# Design review: a minibinder for a Prauserella Imm1 family immunity protein

The target is an Imm1 family immunity protein from Prauserella, or possibly one domain of it: MTATAPLLDHEDVLLAGADDAEQVIEQLAEHNRRRERDETGLCWWLQCQPGDEAPALLVGVRGEVGALQWFEGAHAVAPEQGANGDRVDYFTRWGHHNSVPPHVEVPLDTVHAAVREFASTGQQPTCVQWTETQL

The starting design is a helical minibinder of 65 residues: MKKKEIVEELIAILRKQGDSEEELERFRKRVKNADEMSDKEIRAILKGFFGPYAVFLWILLRKKQ

Co-folded model of the target and the binder:
Amino acid sequence: MTATAPLLDHEDVLLAGADDAEQVIEQLAEHNRRRERDETGLCWWLQCQPGDEAPALLVGVRGEVGALQWFEGAHAVAPEQGANGDRVDYFTRWGHHNSVPPHVEVPLDTVHAAVREFASTGQQPTCVQWTETQL
Amino acid sequence: MKKKEIVEELIAILRKQGDSEEELERFRKRVKNADEMSDKEIRAILKGFFGPYAVFLWILLRKKQ
Repeated sequence: MTATAPLLDHEDVLLAGADDAEQVIEQLAEHNRRRERDETGLCWWLQCQPGDEAPALLVGVRGEVGALQWFEGAHAVAPEQGANGDRVDYFTRWGHHNSVPPHVEVPLDTVHAAVREFASTGQQPTCVQWTETQL
Repeated sequence: MKKKEIVEELIAILRKQGDSEEELERFRKRVKNADEMSDKEIRAILKGFFGPYAVFLWILLRKKQ
């Protein structure tokens, strides 16, 4: 039972600081367990500052893997050694579509590490090697 | 590039990614006067229709001019 709305009840999640990371990770796991289709994932947009141009970390979960992308200004980067060979469909809980490009999916532990670092620093996670992403 | 042209380029990208023609047409009609609308207005409408990724695409396309 929660006394306040969970952070992942928002499509755009504004993190207040490092203390939010474990709540996000727990909720990612809960939503991941409740997914009905193996071929699609669920995703959220995390920011530490408000605004459409503020840096954002896309995080997604799809079974044993998840997705990461980093957006800043007019640039997007994805994990250099991401595993998926083809585009994979991720949706927000509101049905908004993000077709992640090839090579974006990483192990869930990597998604969690990125969430912890981003929540703590507000900066592009260094636990991931990034490369320019395709549109 | 004019905002109406950016709207059409954005729609083409979203269609390629599998967004429905019905929702794309509803968005197009909602912003038919895009060149007279502020960026902030268009971004708010985009987010409601297609979520934050569409907003990123708008920002990217606006800067490619």

The binder lays helix 4 across the target's strands. Its Pro52 and Tyr53 meet target Trp45, while its Tyr53 and Phe56 cover target Phe71. Binder Arg43, Lys47 and Lys63 form salt bridges along an acidic patch of target Asp12, Asp52 and Glu53. Binder Gln17 and Asp19 hydrogen-bond to target His97.

All structures and changes in binding described here are computed predictions, with no measurement to confirm them. Each candidate is made from the running best and compared with it, and replacements always refer to the binder.

## Helix 4 and its neighbouring loops

The first candidate, p.Phe56Glu, makes the modelled interaction much weaker. The binder's phenylalanine rests against target Phe71, Ala74, His75 and Ala76, whereas the glutamate variant cannot be placed reliably. A negative charge is probably unwelcome so near the acidic patch.

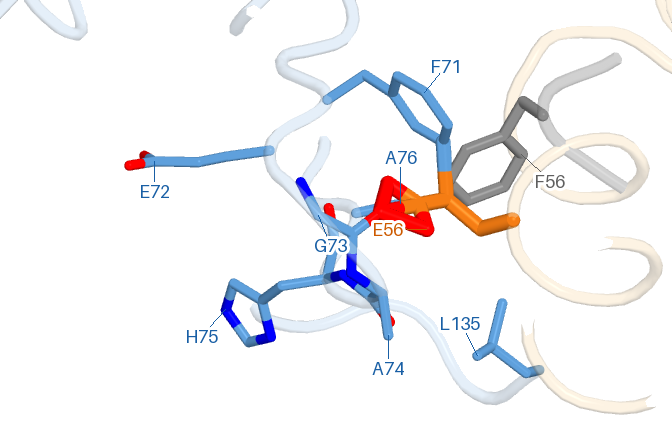
Close-up of p.Phe56Glu near target Phe71, Ala74, His75 and Ala76, with the old side chain gray, the new one orange and target residues blue. Each close-up shows one of several predicted models, with close polar atoms joined by dashes; the text follows the consensus of the predictions, so the two can differ.

With p.Ile59Leu, the modelled interaction is essentially unchanged. Isoleucine touches target Asp52 and Glu53; leucine shifts to Glu53 and Ala74, and binder Lys63 loses its salt bridge. Either aliphatic shape seems to serve, and isoleucine stays.

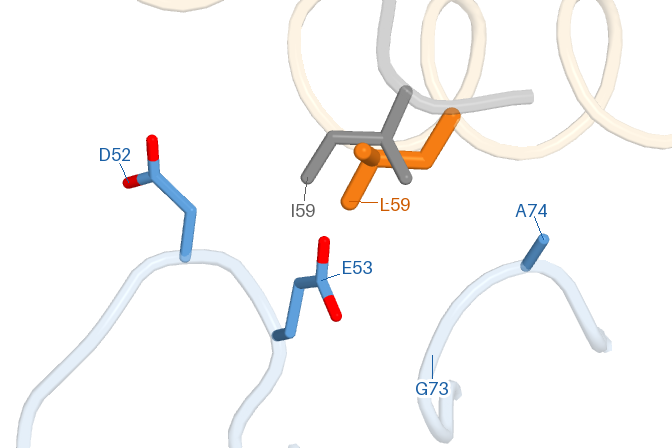
Close-up of p.Ile59Leu with target Asp52, Glu53, Gly73 and Ala74.

The combination p.Gly18Ala/p.Phe56Leu/p.Ile59Gly/p.Leu60Asn weakens the modelled interaction. It gives no trustworthy binding arrangement. Helix 4 loses nonpolar surface that faced target Phe71, Asp52 and Leu135, and gains a helix-destabilizing glycine, but no single replacement can be blamed.

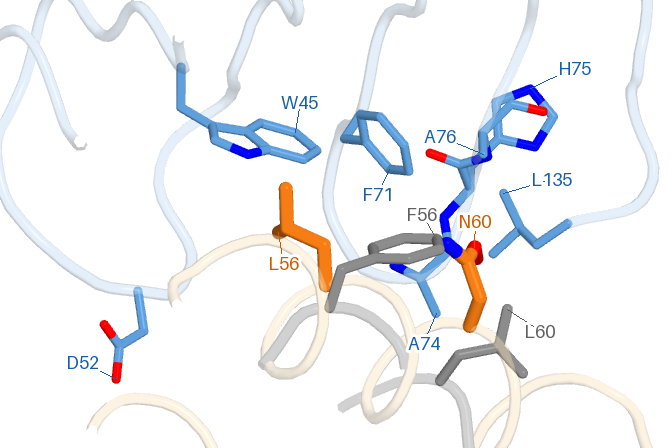
Close-up of p.Phe56Leu and p.Leu60Asn with target Trp45, Phe71, Ala74 and Leu135.

The modelled interaction gets weaker with p.Gly51Arg. The binder's glycine, in the loop before helix 4, only grazes target Glu11 and His96, and the arginine variant has no dependable placement. The turn may need glycine's flexibility or small size.

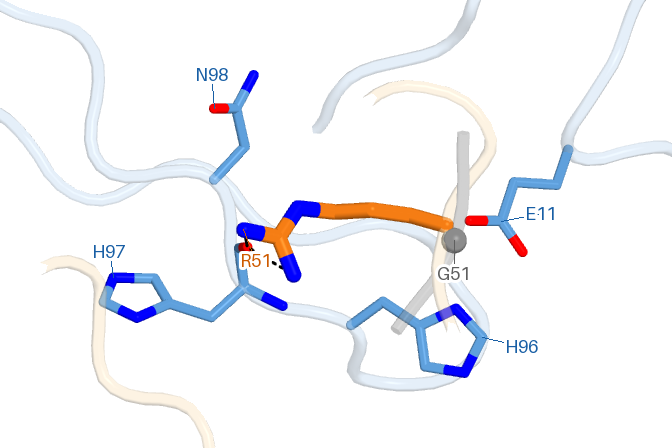
Close-up of p.Gly51Arg with target Glu11, His96, His97 and Asn98.

## The surface around target Trp45 and Gln47

The candidate p.Phe56Arg makes the modelled interaction much stronger. Arginine keeps contact with target Phe71 but leaves Ala74, His75 and Ala76 for Trp45 and Asp52. It also hydrogen-bonds to target Gln47 and the backbone of target Asp52 and Ala54. Its long stem apparently suits the aromatic rings while its positive tip reaches polar partners that phenylalanine cannot use. This becomes the running best.

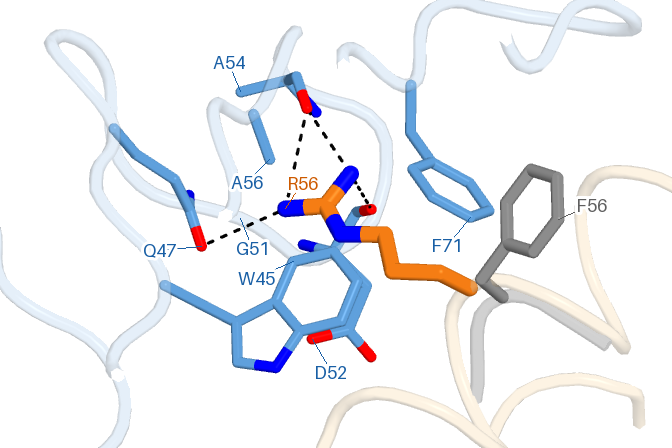
Close-up of p.Phe56Arg with target Trp45, Gln47, Asp52, Ala54 and Phe71.

Next, p.Arg56Gln gives a weaker modelled interaction. Glutamine still touches target Trp45 and Phe71 and bonds to the Asp52 backbone, but the bonds to target Gln47 and Ala54 disappear. A shorter, neutral side chain seems to do only part of arginine's job.

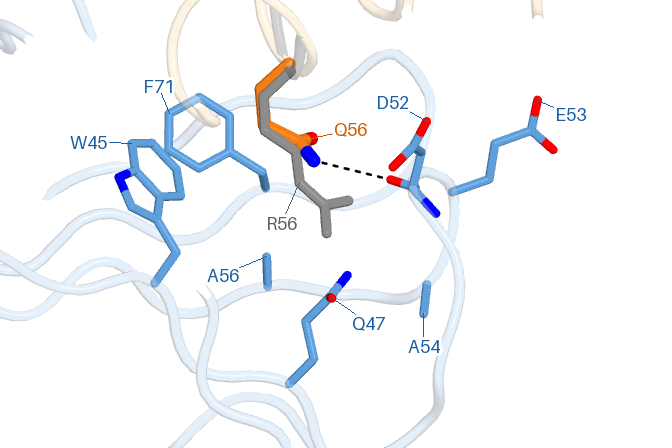
Close-up of p.Arg56Gln with target Trp45, Gln47, Asp52 and Phe71.

In helix 3, p.Phe50Leu leaves the modelled interaction about level. Both side chains merely brush target His96 and His97. Elsewhere, binder Gln17 loses hydrogen bonds while binder Asp19 gains one and Lys47 gains a salt bridge. The replacement is not kept.

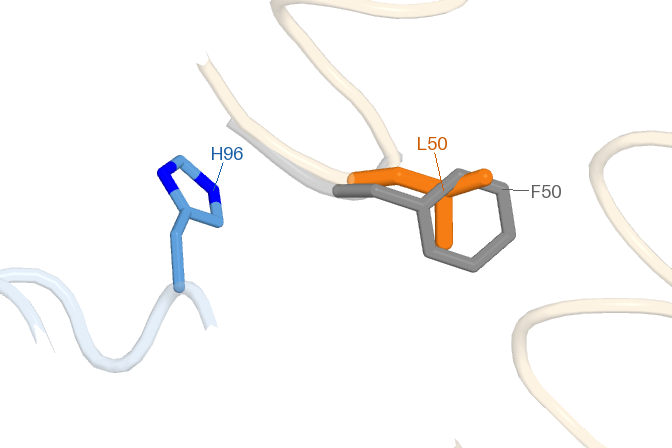
Close-up of p.Phe50Leu beside target His96.

A much weaker modelled interaction follows from p.Arg56Leu. Leucine retains contact with target Trp45 and Phe71 but makes none of arginine's hydrogen bonds. Since glutamine costs less, polar contacts probably matter here beyond simply covering the rings.

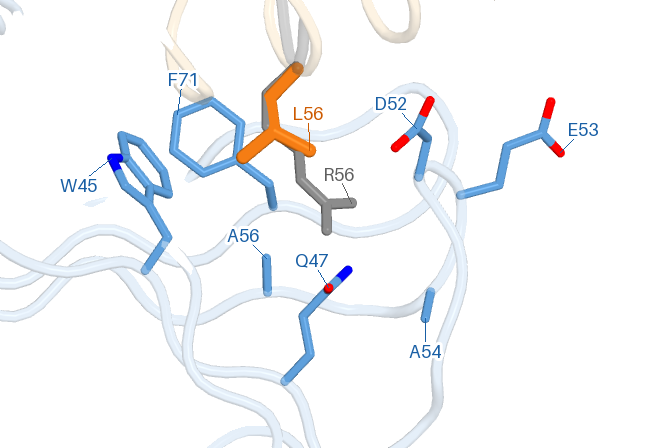
Close-up of p.Arg56Leu with target Trp45, Gln47, Asp52 and Phe71.

## The flanks, from target His96 to Leu135

With p.Phe49Gly/p.Phe50Met/p.Tyr53Phe/p.Leu60Phe, the modelled interaction weakens sharply. The complex is too uncertain for new contacts to be read. Binder Phe49 and Phe50 scarcely reach the target, so altering them may disturb the binder's own fold. Changes to binder Tyr53, beside target Asn98, and Leu60, which in the running best spans target Phe71, Ala74 to Ala76 and Leu135, could also contribute.

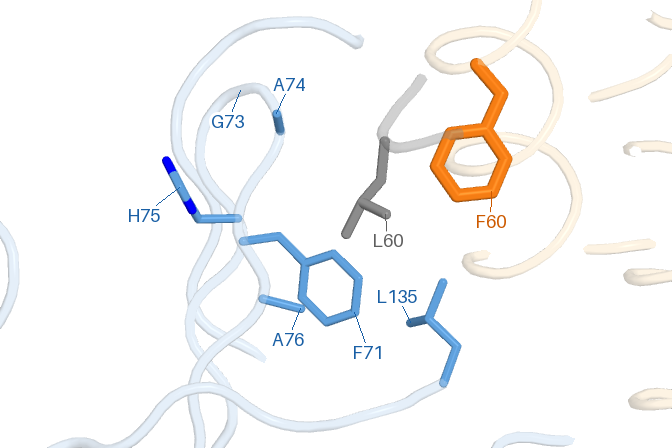
Close-up of p.Leu60Phe, laid onto the earlier design's pose, with target Phe71, Ala74, Ala76 and Leu135.

The set p.Gln17Asn/p.Pro52Ile/p.Tyr53Glu/p.Leu60Gly makes the modelled interaction far weaker. Isoleucine keeps proline's partners, but asparagine loses glutamine's bonds to the backbone of target His97 and Ser99. The new glutamate bonds to target Asn98 while giving up Phe71, and glycine all but vacates leucine's patch. Uncovering target Phe71 is a plausible cost, although the effects cannot be separated.

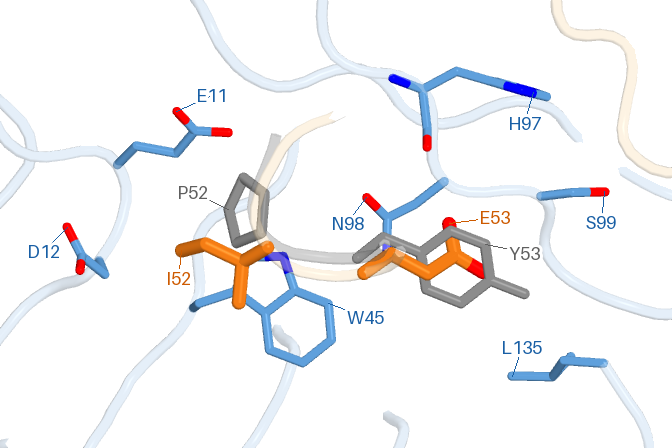
Close-up of p.Tyr53Glu and p.Pro52Ile with target Glu11, Asp12, Trp45 and Asn98.

After p.Leu60Tyr, the modelled interaction holds roughly steady. Tyrosine covers target Phe71, Ala74, Ala76 and Leu135 much as leucine does, though it misses His75. A new salt bridge from binder Lys64 to target Glu132 brings no clear net gain. There appears to be room for a ring, but the running best keeps leucine.

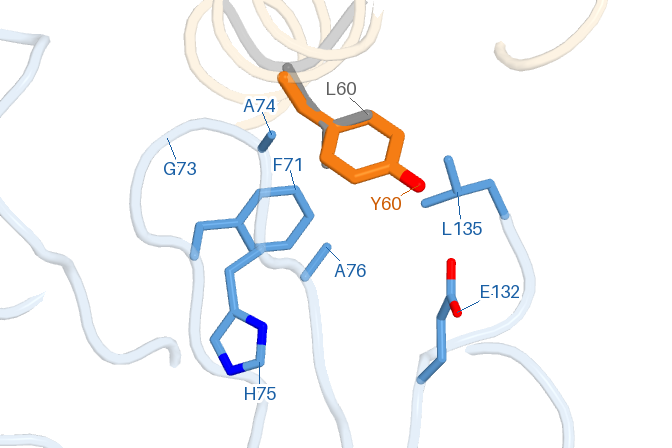
Close-up of p.Leu60Tyr with target Phe71, Ala74, Ala76, Glu132 and Leu135.

The single replacement p.Phe50Ser greatly weakens the modelled interaction. No reliable arrangement emerges, which phenylalanine's faint contact with target His96 and His97 does not explain. Because leucine is tolerated, hydrophobic bulk here probably supports the binder's own structure.

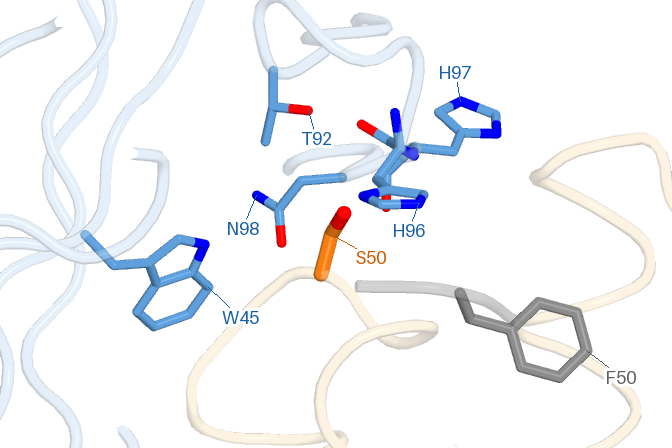
Close-up of p.Phe50Ser, laid onto the earlier design's pose, with target Trp45, Thr92, His96 and His97.

For p.Asp19Leu/p.Gly51Tyr/p.Val55Lys/p.Leu60His, the modelled interaction is much weaker. The binder's position is again unresolved. Its Val55 had rested on target Asp52, and its Leu60 on the patch around target Ala74. Losing binder Gly51 is one suspect, given the result with arginine there, but this candidate does not isolate it.

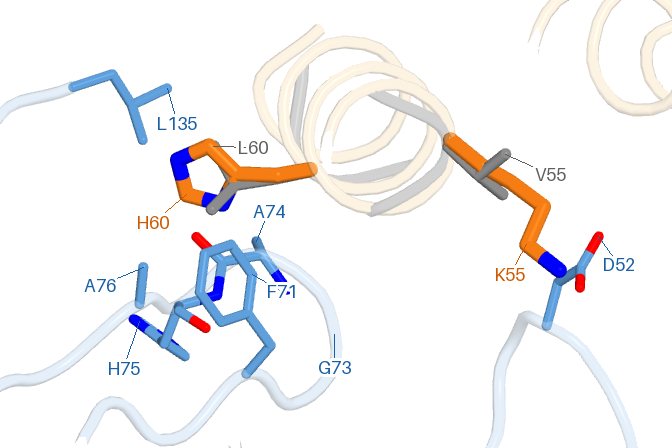
Close-up of p.Leu60His and p.Val55Lys, laid onto the earlier design's pose, with target Asp52, Phe71, Ala74 and Leu135.

## The centre, over target Phe71

The modelled interaction becomes far weaker with p.Arg56Val. Valine touches only target Phe71, losing Trp45 and every hydrogen bond that arginine makes. Binder Tyr53 also slips off Phe71. A short, branched side chain seems unable to span this site.

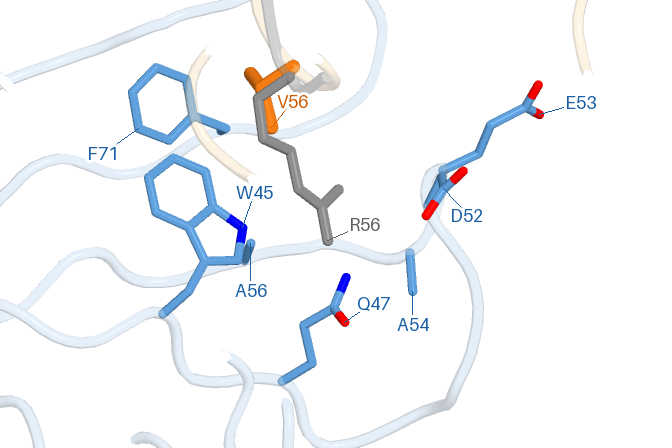
Close-up of p.Arg56Val with target Trp45, Gln47, Asp52 and Phe71.

The candidate p.Ile13Leu/p.Arg56Glu/p.Leu61Phe/p.Lys64Ser weakens the modelled interaction severely. It yields no credible docking. Binder Ile13 had touched target Leu135, while binder Leu61 and Lys64 made little or no contact. Reversing the charge at binder position 56 is the likeliest cause, in line with the earlier glutamate result, though the other replacements may add to it.

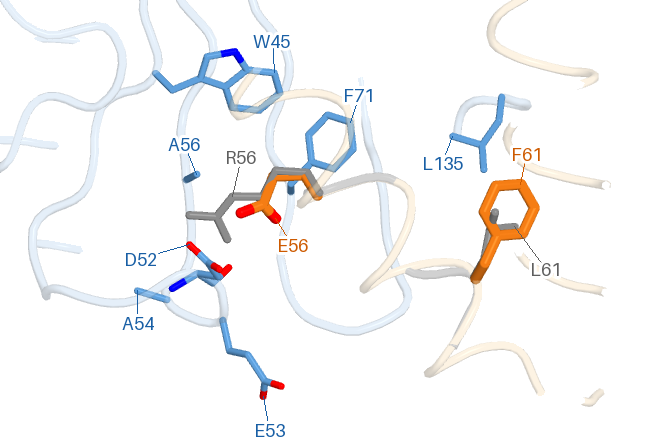
Close-up of p.Arg56Glu and p.Leu61Phe, laid onto the earlier design's pose, with target Trp45, Asp52, Phe71 and Leu135.

## The rim and the acidic patch

With p.Lys16Arg/p.Asp19Gln/p.Phe50Leu/p.Leu60Tyr, the modelled interaction gets stronger. Binder positions 16, 19 and 50 remain at the margin, and Tyr60 lies against target Ala74, Ala76 and Leu135. Binder Gln17 trades its backbone hydrogen bonds for contact with target Arg87 and Leu135, while binder Asp39 comes close to the like-charged target Glu53. These contacts do not clearly explain the gain. Leu50 and Tyr60 are each neutral alone, so it may come from the other replacements or from the combination. All four pass into the new running best.

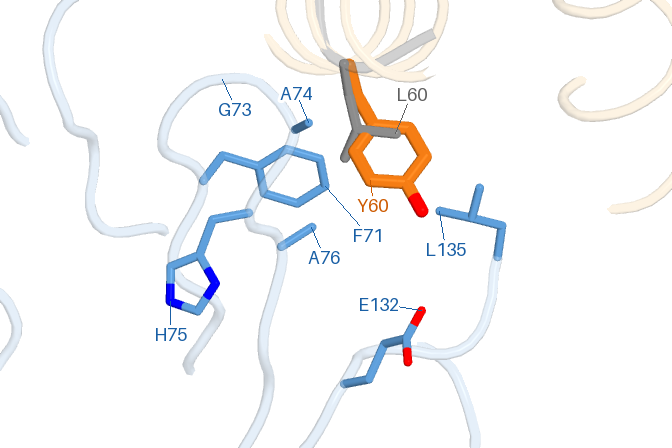
Close-up of p.Leu60Tyr with target Phe71, Ala74, Ala76 and Leu135.

Combining p.Arg16Ala/p.Gln19Arg/p.Arg43Pro/p.Tyr53Thr makes the modelled interaction much weaker. Alanine has no steady target contact, and the new Arg19 sits near the like-charged target Arg87. Proline removes salt bridges to target Asp52 and Glu53 and may distort helix 3. Threonine keeps target Phe71 and reaches Leu135, but loses Trp45 and Asn98. Any of these could contribute.

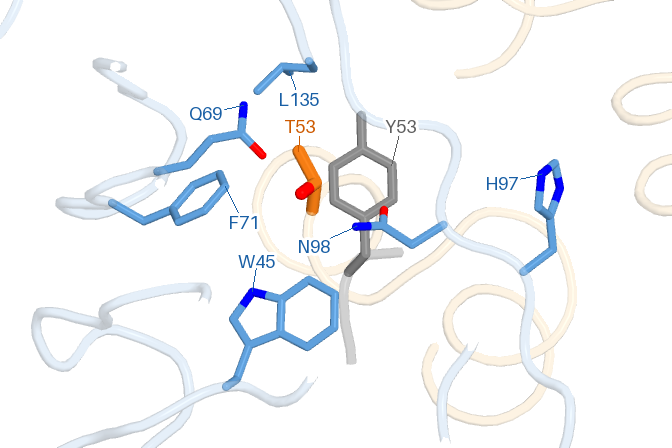
Close-up of p.Tyr53Thr with target Trp45, Phe71, Asn98 and Leu135.

The replacements p.Gln19Arg/p.Arg43Lys/p.Leu50Tyr/p.Lys63Arg leave the modelled interaction far weaker. Yet binder Lys43 and Arg63 preserve the salt bridges at their positions, Arg19 bonds to the backbone of target His97, and Tyr50 stays peripheral. Binder Lys47 does lose its bridge to target Asp52, as in the previous candidate, and Gln17 leaves target Arg87. The contacts account poorly for so large a drop.

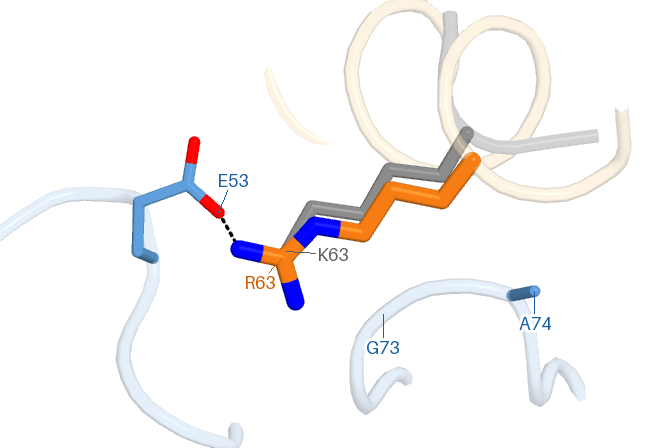
Close-up of p.Lys63Arg with target Glu53, Gly73 and Ala74.

## What this target wants from a binder

The best design overall carries p.Lys16Arg/p.Asp19Gln/p.Phe50Leu/p.Phe56Arg/p.Leu60Tyr: MKKKEIVEELIAILRRQGQSEEELERFRKRVKNADEMSDKEIRAILKGFLGPYAVRLWIYLRKKQ

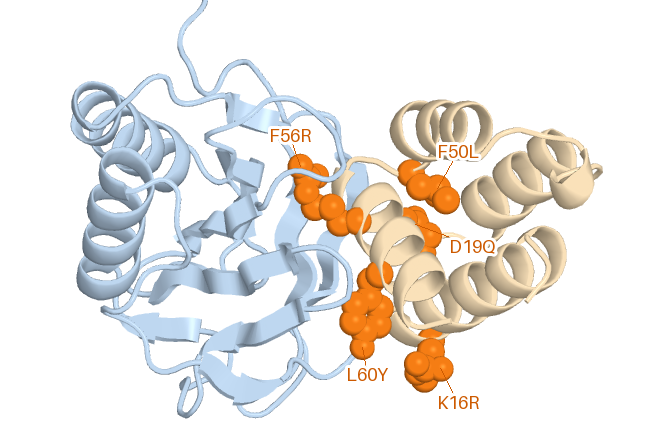
The whole final complex, with the target pale blue, the binder pale orange and side chains that differ from the start as orange spheres.

Its modelled interaction is much stronger than that of the starting design, and its interface is predicted with confidence.

The predictions most clearly favor arginine at binder position 56. In the final model it lies against target Trp45, Ala56 and Phe71, hydrogen-bonds to target Gln47 and forms a salt bridge with target Asp12. Glutamine there is predicted to weaken binding, and phenylalanine, leucine, valine or glutamate to weaken it greatly.

Around it, the favored design keeps Pro52 and Tyr53 over target Trp45, isoleucine or leucine at binder position 59, and leucine or tyrosine at 60, facing target Ala74, Ala76 and Leu135. Binder Arg43, Lys47 and Lys63 answer the acidic patch. Support for these basic residues, Pro52 and Tyr53 comes from contacts and combined replacements rather than individual tests.

At the margin, the predictions favor glycine at binder position 51 and phenylalanine or leucine at 50, with Arg16 and Gln19 supported only as part of a combination. They argue against negative charge at the centre, a small polar residue at 50, a bulky one at 51 and, less certainly, glycine or proline within the contacting helices.